# A minibinder against the MarR protein

The target was the multiple antibiotic resistance protein MarR from Mycobacteriales.

Target sequence: MSTKCARLDDVVRWLSDDEQQTWQAYIRIRQRMDAAIAAGLARDGLSLADYDLLVPLSAAPGGRMRAKELGAEVCWEKSRLSKHLARMAARGLVERRPSPEDARGIVVELTPAGRAVLERAAPNHVELVRSLFIDPMSPEQARALRELADRVVPEAEEATDLAASCDEDDSSRAAS

Starting binder sequence: MLEEYIKEYGLSEKQAKKVRKRYKKNVKEIRKQAKEFGESEEEMQQYIEENAYALAFYEKVGRV

All structures and binding outcomes described here were predicted by computation, and none was measured in an experiment.

## Helices 2 and 3 along the target's surface

Trial 1 applied R22L+F37I+V61I to the starting binder, the first parent sequence. Binder R22 had grazed target A59, F37 had rested against target R64 and P100, and V61 against target V126. Predicted binding was greatly reduced, and the variant could not be placed reliably on the target. Isoleucine may have covered less surface than the flat ring, although any of the three edits could have been responsible.

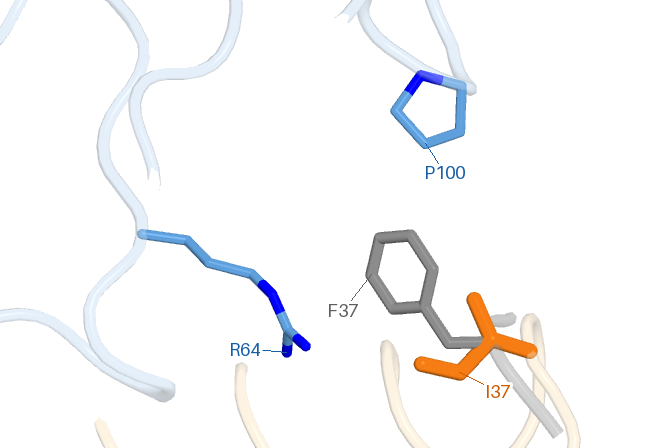
F37I laid onto the parent pose, with the old side chain gray, the new one orange, and target R64 and P100 blue. Throughout, dashed lines are the polar contacts of just the one model drawn; only those that persist from model to model count as bonds in the text.

Trial 2 tested K28E+F37V+Y58W. Besides the ring at 37, this replaced K28, which had no steady partner, and Y58, which lay against target V55, L118 and A122. The modelled interaction got weaker, with no dependable binding arrangement. Valine may have been too small for its site, or tryptophan too bulky for that hydrophobic patch.

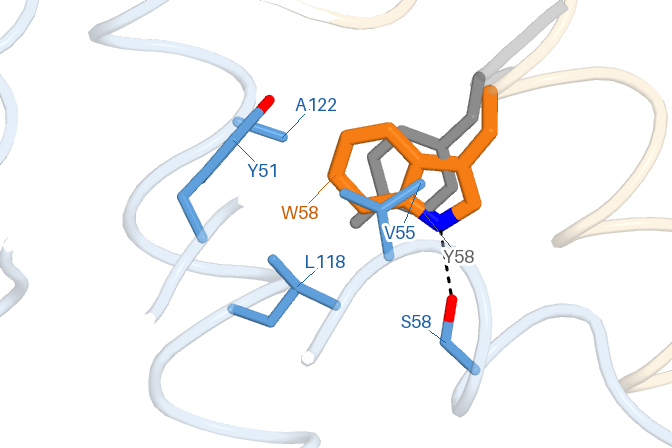
Y58W with target Y51, V55, S58, L118 and A122.

In trial 3, N51S+A54N altered helix 3, where N51 had hydrogen-bonded to the backbone of target A59 and A60, and A54 had touched target S58. The variant was predicted to bind far more weakly, and its position was uncertain. Serine was perhaps too short to replace the amide's bonds, while asparagine may have crowded a space occupied by a methyl group.

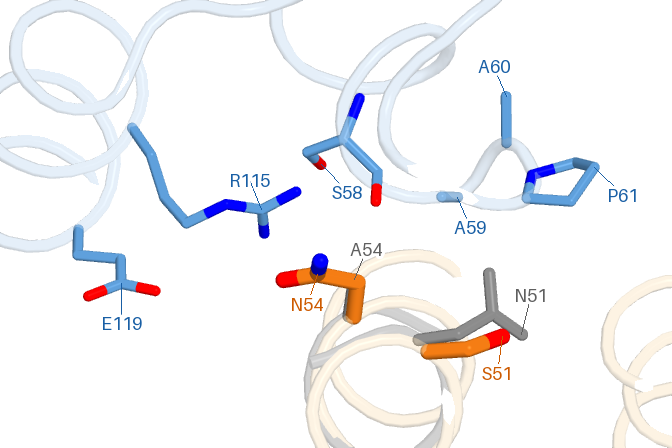
N51S+A54N laid onto the parent pose, with target S58, A59, A60, P61, R115 and E119.

Trial 4 combined K21M+I30V+Y53H. K21 had made no lasting contact, whereas I30 had met target P61 and Y53 target E119. These edits were expected to hurt badly. No trustworthy contacts emerged, but removing a carbon from I30 could have loosened the fit around the proline ring.

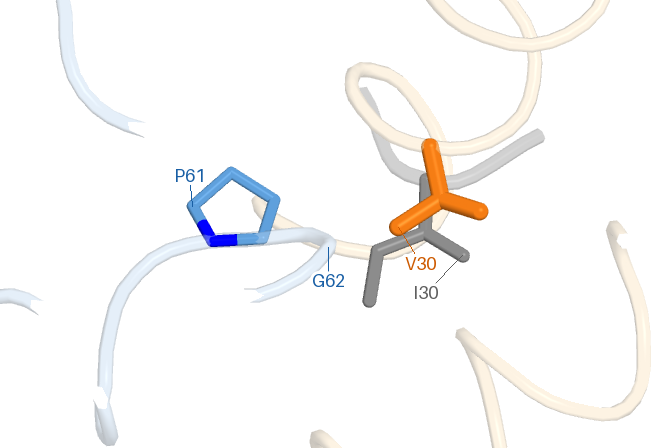
I30V beside target P61 and G62.

Trial 5, K24I+E29H+F37A, stayed within helix 2. K24 had no regular partner, E29 had leaned on target P61, and F37 had covered target R64 and P100. The combination was predicted to destabilize the complex severely, leaving the binder's placement unresolved. Loss of the whole aromatic ring was a plausible cause, though it was not tested alone.

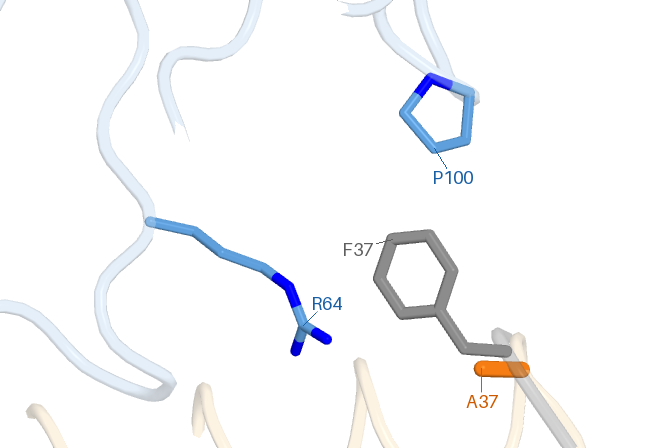
F37A laid onto the parent pose, with target R64 and P100.

Trial 6 introduced E50D+N51Y. E50 had formed a salt bridge with target R115, next to the bonds from binder N51 to the target backbone. Predicted binding was sharply reduced, and no reliable structure resulted. Aspartate keeps the charge but shortens the reach, and a tyrosine ring probably could not reproduce the bonding geometry of a small amide.

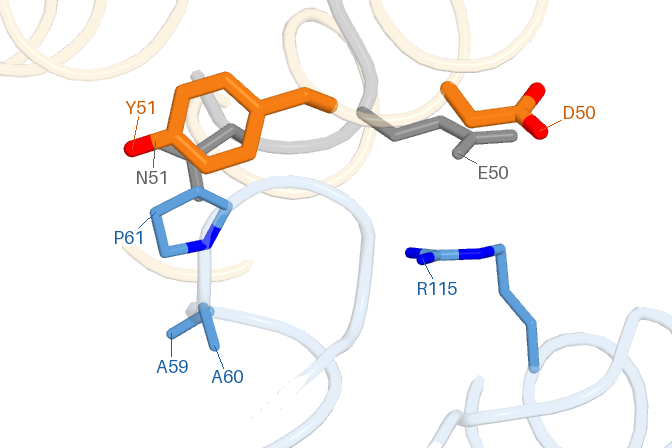
E50D+N51Y with target A59, A60, P61 and R115.

## The C-terminal tail and the helical contacts

Trial 7 made the edits F37M+V64K. F37 had lain on target R64 and P100, and the binder's terminal V64 among target L48, Y51 and H125. The modelled interaction became much weaker and its geometry doubtful. Placing a charge in a largely nonpolar site may have been costly, as may exchanging a rigid ring for flexible methionine.

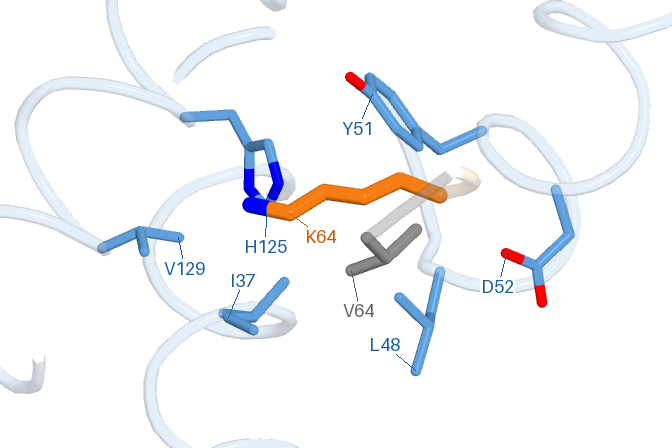
V64K laid onto the parent pose, with target I37, L48, Y51, D52, H125 and V129.

In trial 8, E50D+N51A+R63Y changed three polar residues. E50 had paired with target R115, N51 with the backbone of target A59 and A60, and R63 with target E73. The set was expected to hurt greatly, and the new contacts could not be established. Alanine has no side-chain hydrogen bonds and tyrosine no positive charge, so lost polar pairing was a likely explanation.

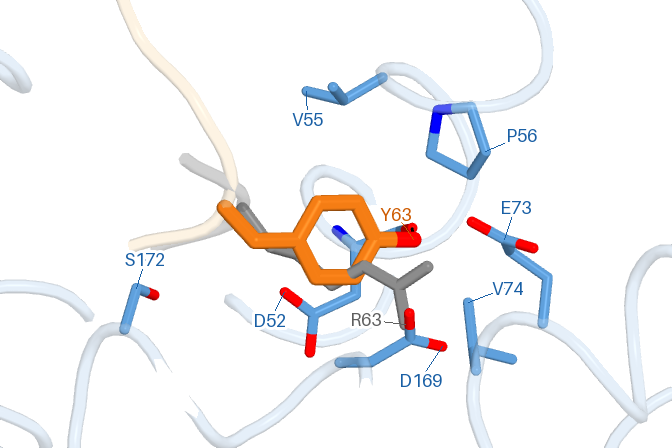
R63Y with nearby target residues, including D52, V55, P56, E73 and V74.

Trial 9 tried N26L+I30M+F37Y. N26 had bonded to the backbone of target A59 and, with I30, flanked target P61, while F37 had met target R64 and P100. Predicted binding was heavily reduced, without a credible placement. Leucine could not have kept the amide's hydrogen bond, so the result need not mean that the added hydroxyl at 37 was harmful.

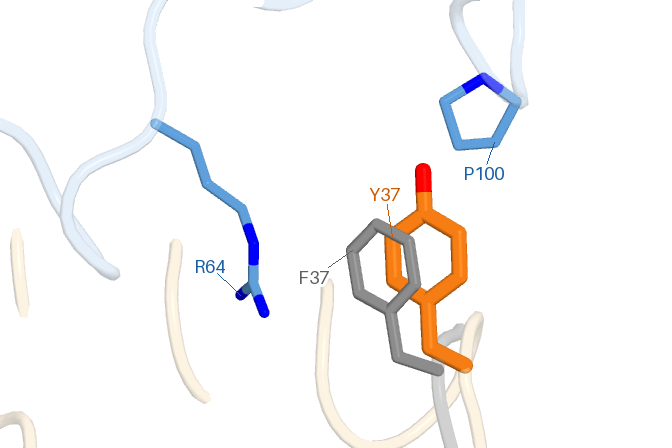
F37Y laid onto the parent pose, with target R64 and P100.

## The surroundings of target R64 and the helix 3 face

Trial 10 applied Y47K+A54S to the still unaltered parent sequence. Y47 had touched target G62 and hydrogen-bonded to target R64, and A54 had sat against target S58. Predicted binding was improved, and both edits were carried forward. K47 bonded to the backbone of target G62 and formed a salt bridge with target E109, despite lying near the positive target R64. S54 bonded to target R115 and the backbone of target S58. These gains apparently outweighed the repulsions, including a new one between binder E39 and target E109, but neither edit could be credited alone.

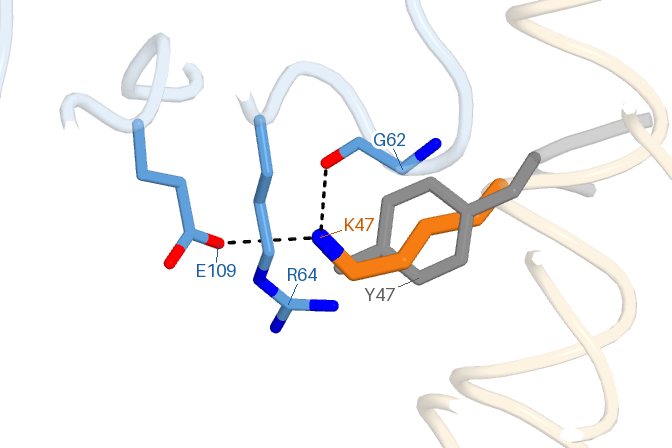
Y47K with target G62, R64 and E109.

Trial 11 added Y5S+E39D+G62L. Binder Y5 and G62 had lacked steady contacts, while E39 had paired with target R64 close to target E109. The variant was predicted to bind more tightly and became the parent sequence. D39 kept the salt bridge without the nearby like charge, L62 reached target V55 and L118, and S5 stayed uninvolved. The binder also shifted: Q33 settled against target R64 and E36 against target P100, while N51 and S54 lost their bonds to the backbone of target A59 and S58, respectively. Less repulsion and more hydrophobic contact may both have contributed.

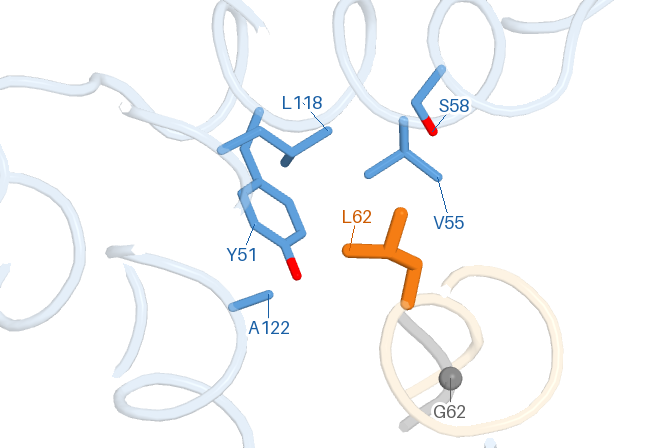
G62L with target Y51, V55, S58, L118 and A122, the earlier binder laid onto the new pose.

Trial 12, E49K+Y53H, changed two helix 3 residues that had no steady target contact in this parent sequence. Predicted binding was essentially unchanged, and the edits were not kept. K49 found no partner and H53 only brushed target E119, which suggested that both positions were peripheral.

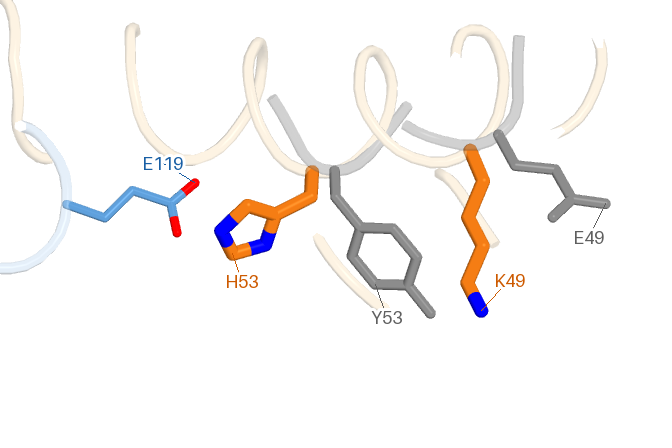
E49K+Y53H with target E119.

Trial 13 examined I30V+Q33W+K47F. I30 had touched target P61 and G62, Q33 had bonded to target R64 and the P61 backbone, and K47 had linked target G62 and E109. The modelled interaction got far weaker. V30 retained only target P61, W33 lay against target R64, R66 and V107, and F47 against target G62 and R64. Aromatic contact seemed a poor substitute for the lost hydrogen bonds and salt bridge.

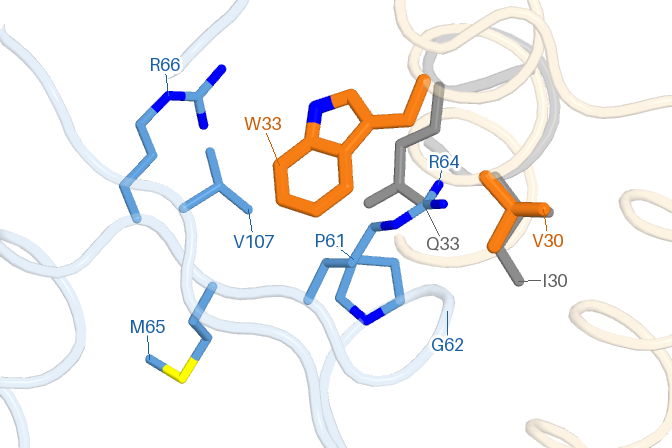
I30V+Q33W with target P61, G62, R64, M65, R66 and V107.

In trial 14, the edits were D39P+K47M+V61M. D39 had paired with target R64, K47 with target E109, and V61 had touched target A122. They were predicted to destabilize the complex strongly, and its arrangement became uncertain. Neither proline nor methionine carries a charge, so the removal of both salt bridges was a reasonable suspect.

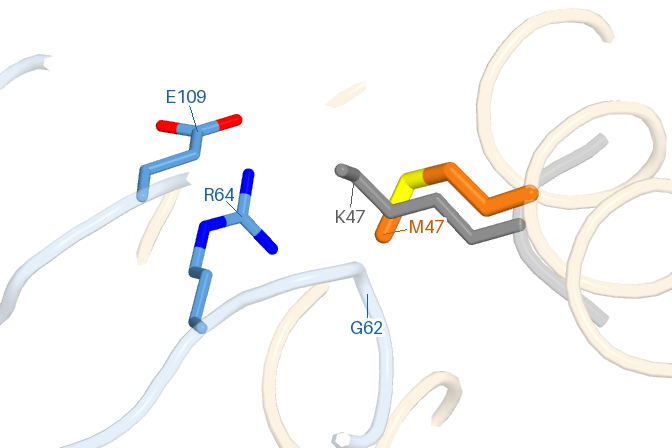
K47M with target G62, R64 and E109.

Trial 15, I30E+D39E+K47E, put glutamate at positions that had contacted target P61, R64 and E109, respectively. This binder was predicted to bind much more weakly and could not be positioned with confidence. E47 probably repelled target E109, and E30 brought a charge to a nonpolar contact. D39E merely restored a residue tolerated earlier.

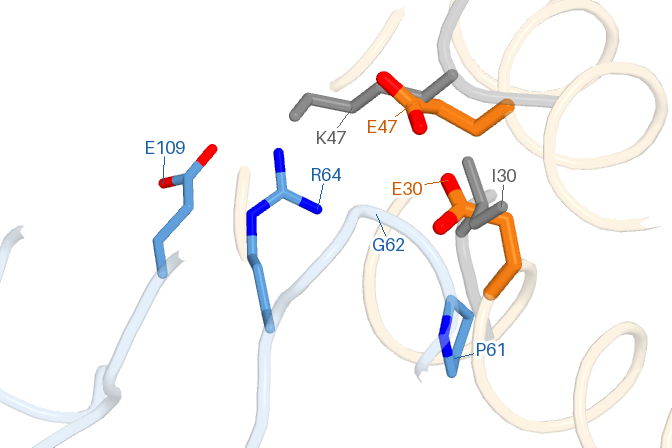
I30E+K47E with target P61, G62, R64 and E109.

## The rim and the two ends of the interface

Trial 16 tested E8K+Y23F+Y53H, one edit in each helix, all at residues without a steady target partner. The modelled interaction got stronger, and all three entered the parent sequence. K8 and F23 made no lasting contact, and H53 only skimmed target E119. Elsewhere, N51 and S54 regained their bonds to the target backbone and V61 met target V55, while L62 left target V55 and L118. The edited residues' own contacts did not explain the gain, which may have come from a subtle adjustment of the binder's fold.

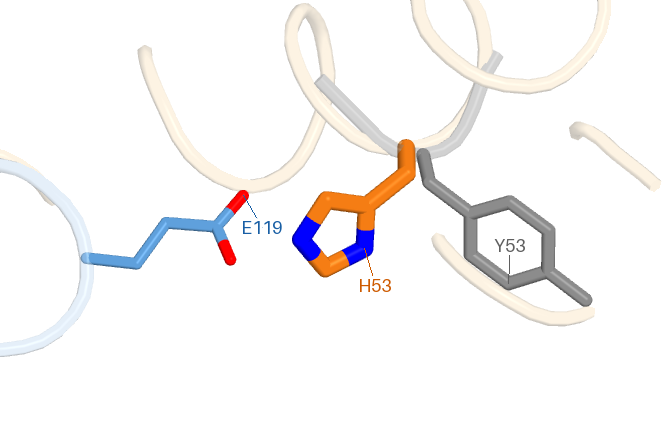
Y53H with target E119.

Trial 17 introduced N26H+Q33E+E50D. N26 had bonded to the backbone of target A59, Q33 to target R64 and the P61 backbone, and E50 had paired with target R115. Predicted binding was greatly reduced. H26 rested on target A60 and P61, E33 formed a salt bridge with target R64, and D50 touched target R115 without one. The tail lost contacts too. The new charge pair apparently could not repay the loss of the old one and of the backbone bonds.

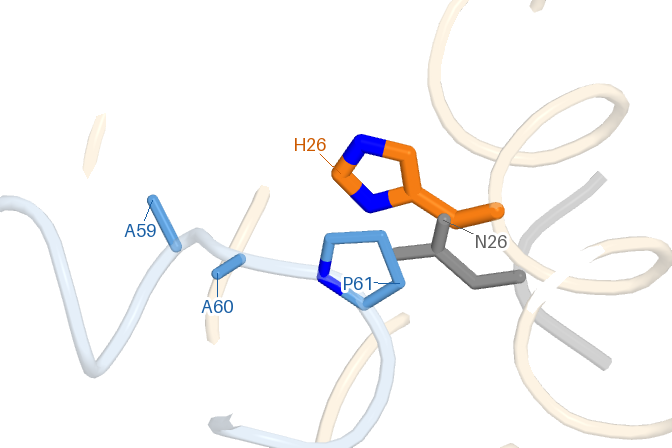
N26H with target A59, A60 and P61.

Trial 18 combined R22Q+V64E. R22 had lightly contacted target A59 and A60, while V64 had nestled among target I37, L48, Y51 and H125. The pair was expected to hurt. Q22 had no steady partner, E64 left the pocket and only grazed target R130, and the backbone of binder L62 lost its bond to target Y51. Together with the lysine in trial 7, this suggested that the pocket disfavored charge of either sign.

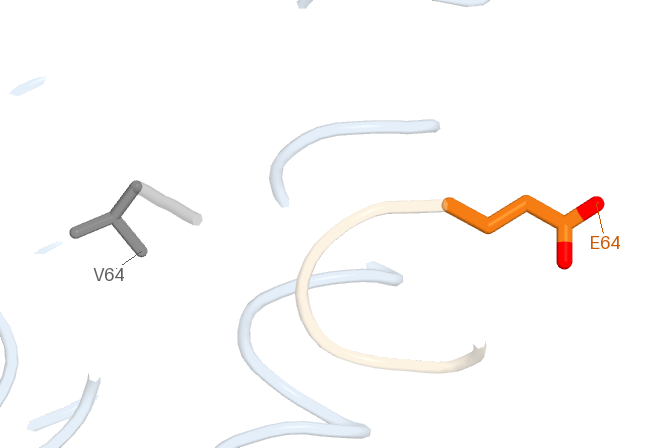
V64E, with the earlier binder laid onto the new pose and no target residues drawn.

In trial 19, K32T+F37I replaced a lysine paired with target E101 and a ring lying on target R64, P100 and V107. The modelled interaction became far weaker. T32 had no stable contact and I37 scarcely reached target R64. The binder shifted, separating Q33 from target R64 and E36 from target P100. The ring and the salt bridge had probably helped hold this end of helix 2 in place.

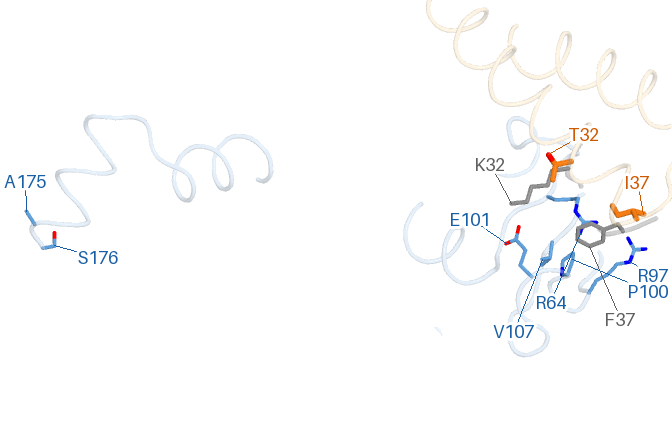
K32T+F37I with nearby target residues, including R64, R97, P100, E101 and V107.

## The interface as a whole

The best design came from trial 16 and carried Y5S+E8K+Y23F+E39D+Y47K+Y53H+A54S+G62L. It was predicted to bind far more tightly than the starting binder, with a confidently modelled interface.

Final binder sequence: MLEESIKKYGLSEKQAKKVRKRFKKNVKEIRKQAKEFGDSEEEMQQKIEENAHSLAFYEKVLRV

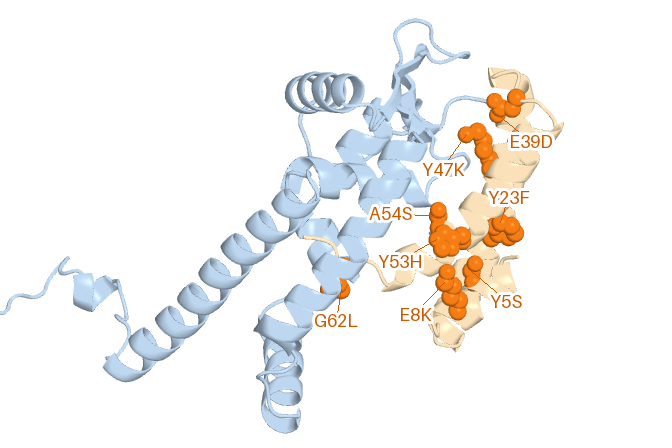
The final complex, with the target pale blue, the binder pale orange, and side chains that differ from the start as orange spheres.

The predictions favored a binder that hydrogen-bonded to the target backbone from S58 to G62, using binder N26, Q33, K47, N51 and S54, with I30 against target P61. Around this center they favored complementary charges of suitable reach: binder K32 with target E101, D39 with target R64, K47 with target E109, and E50 with target R115. Nonpolar contacts completed the interface, with binder F37 over target R64 and P100, F57, Y58, V61 and L62 along the target's helices, and V64 in the pocket beside target L48.

The predictions disfavored variants that replaced binder F37 or N51, shortened I30 or E50, put a charge at 30 or 64, or exchanged K47 for a nonpolar or acidic residue. Because every trial combined edits, these preferences were inferred from patterns across variants, and no single edit was tested in isolation.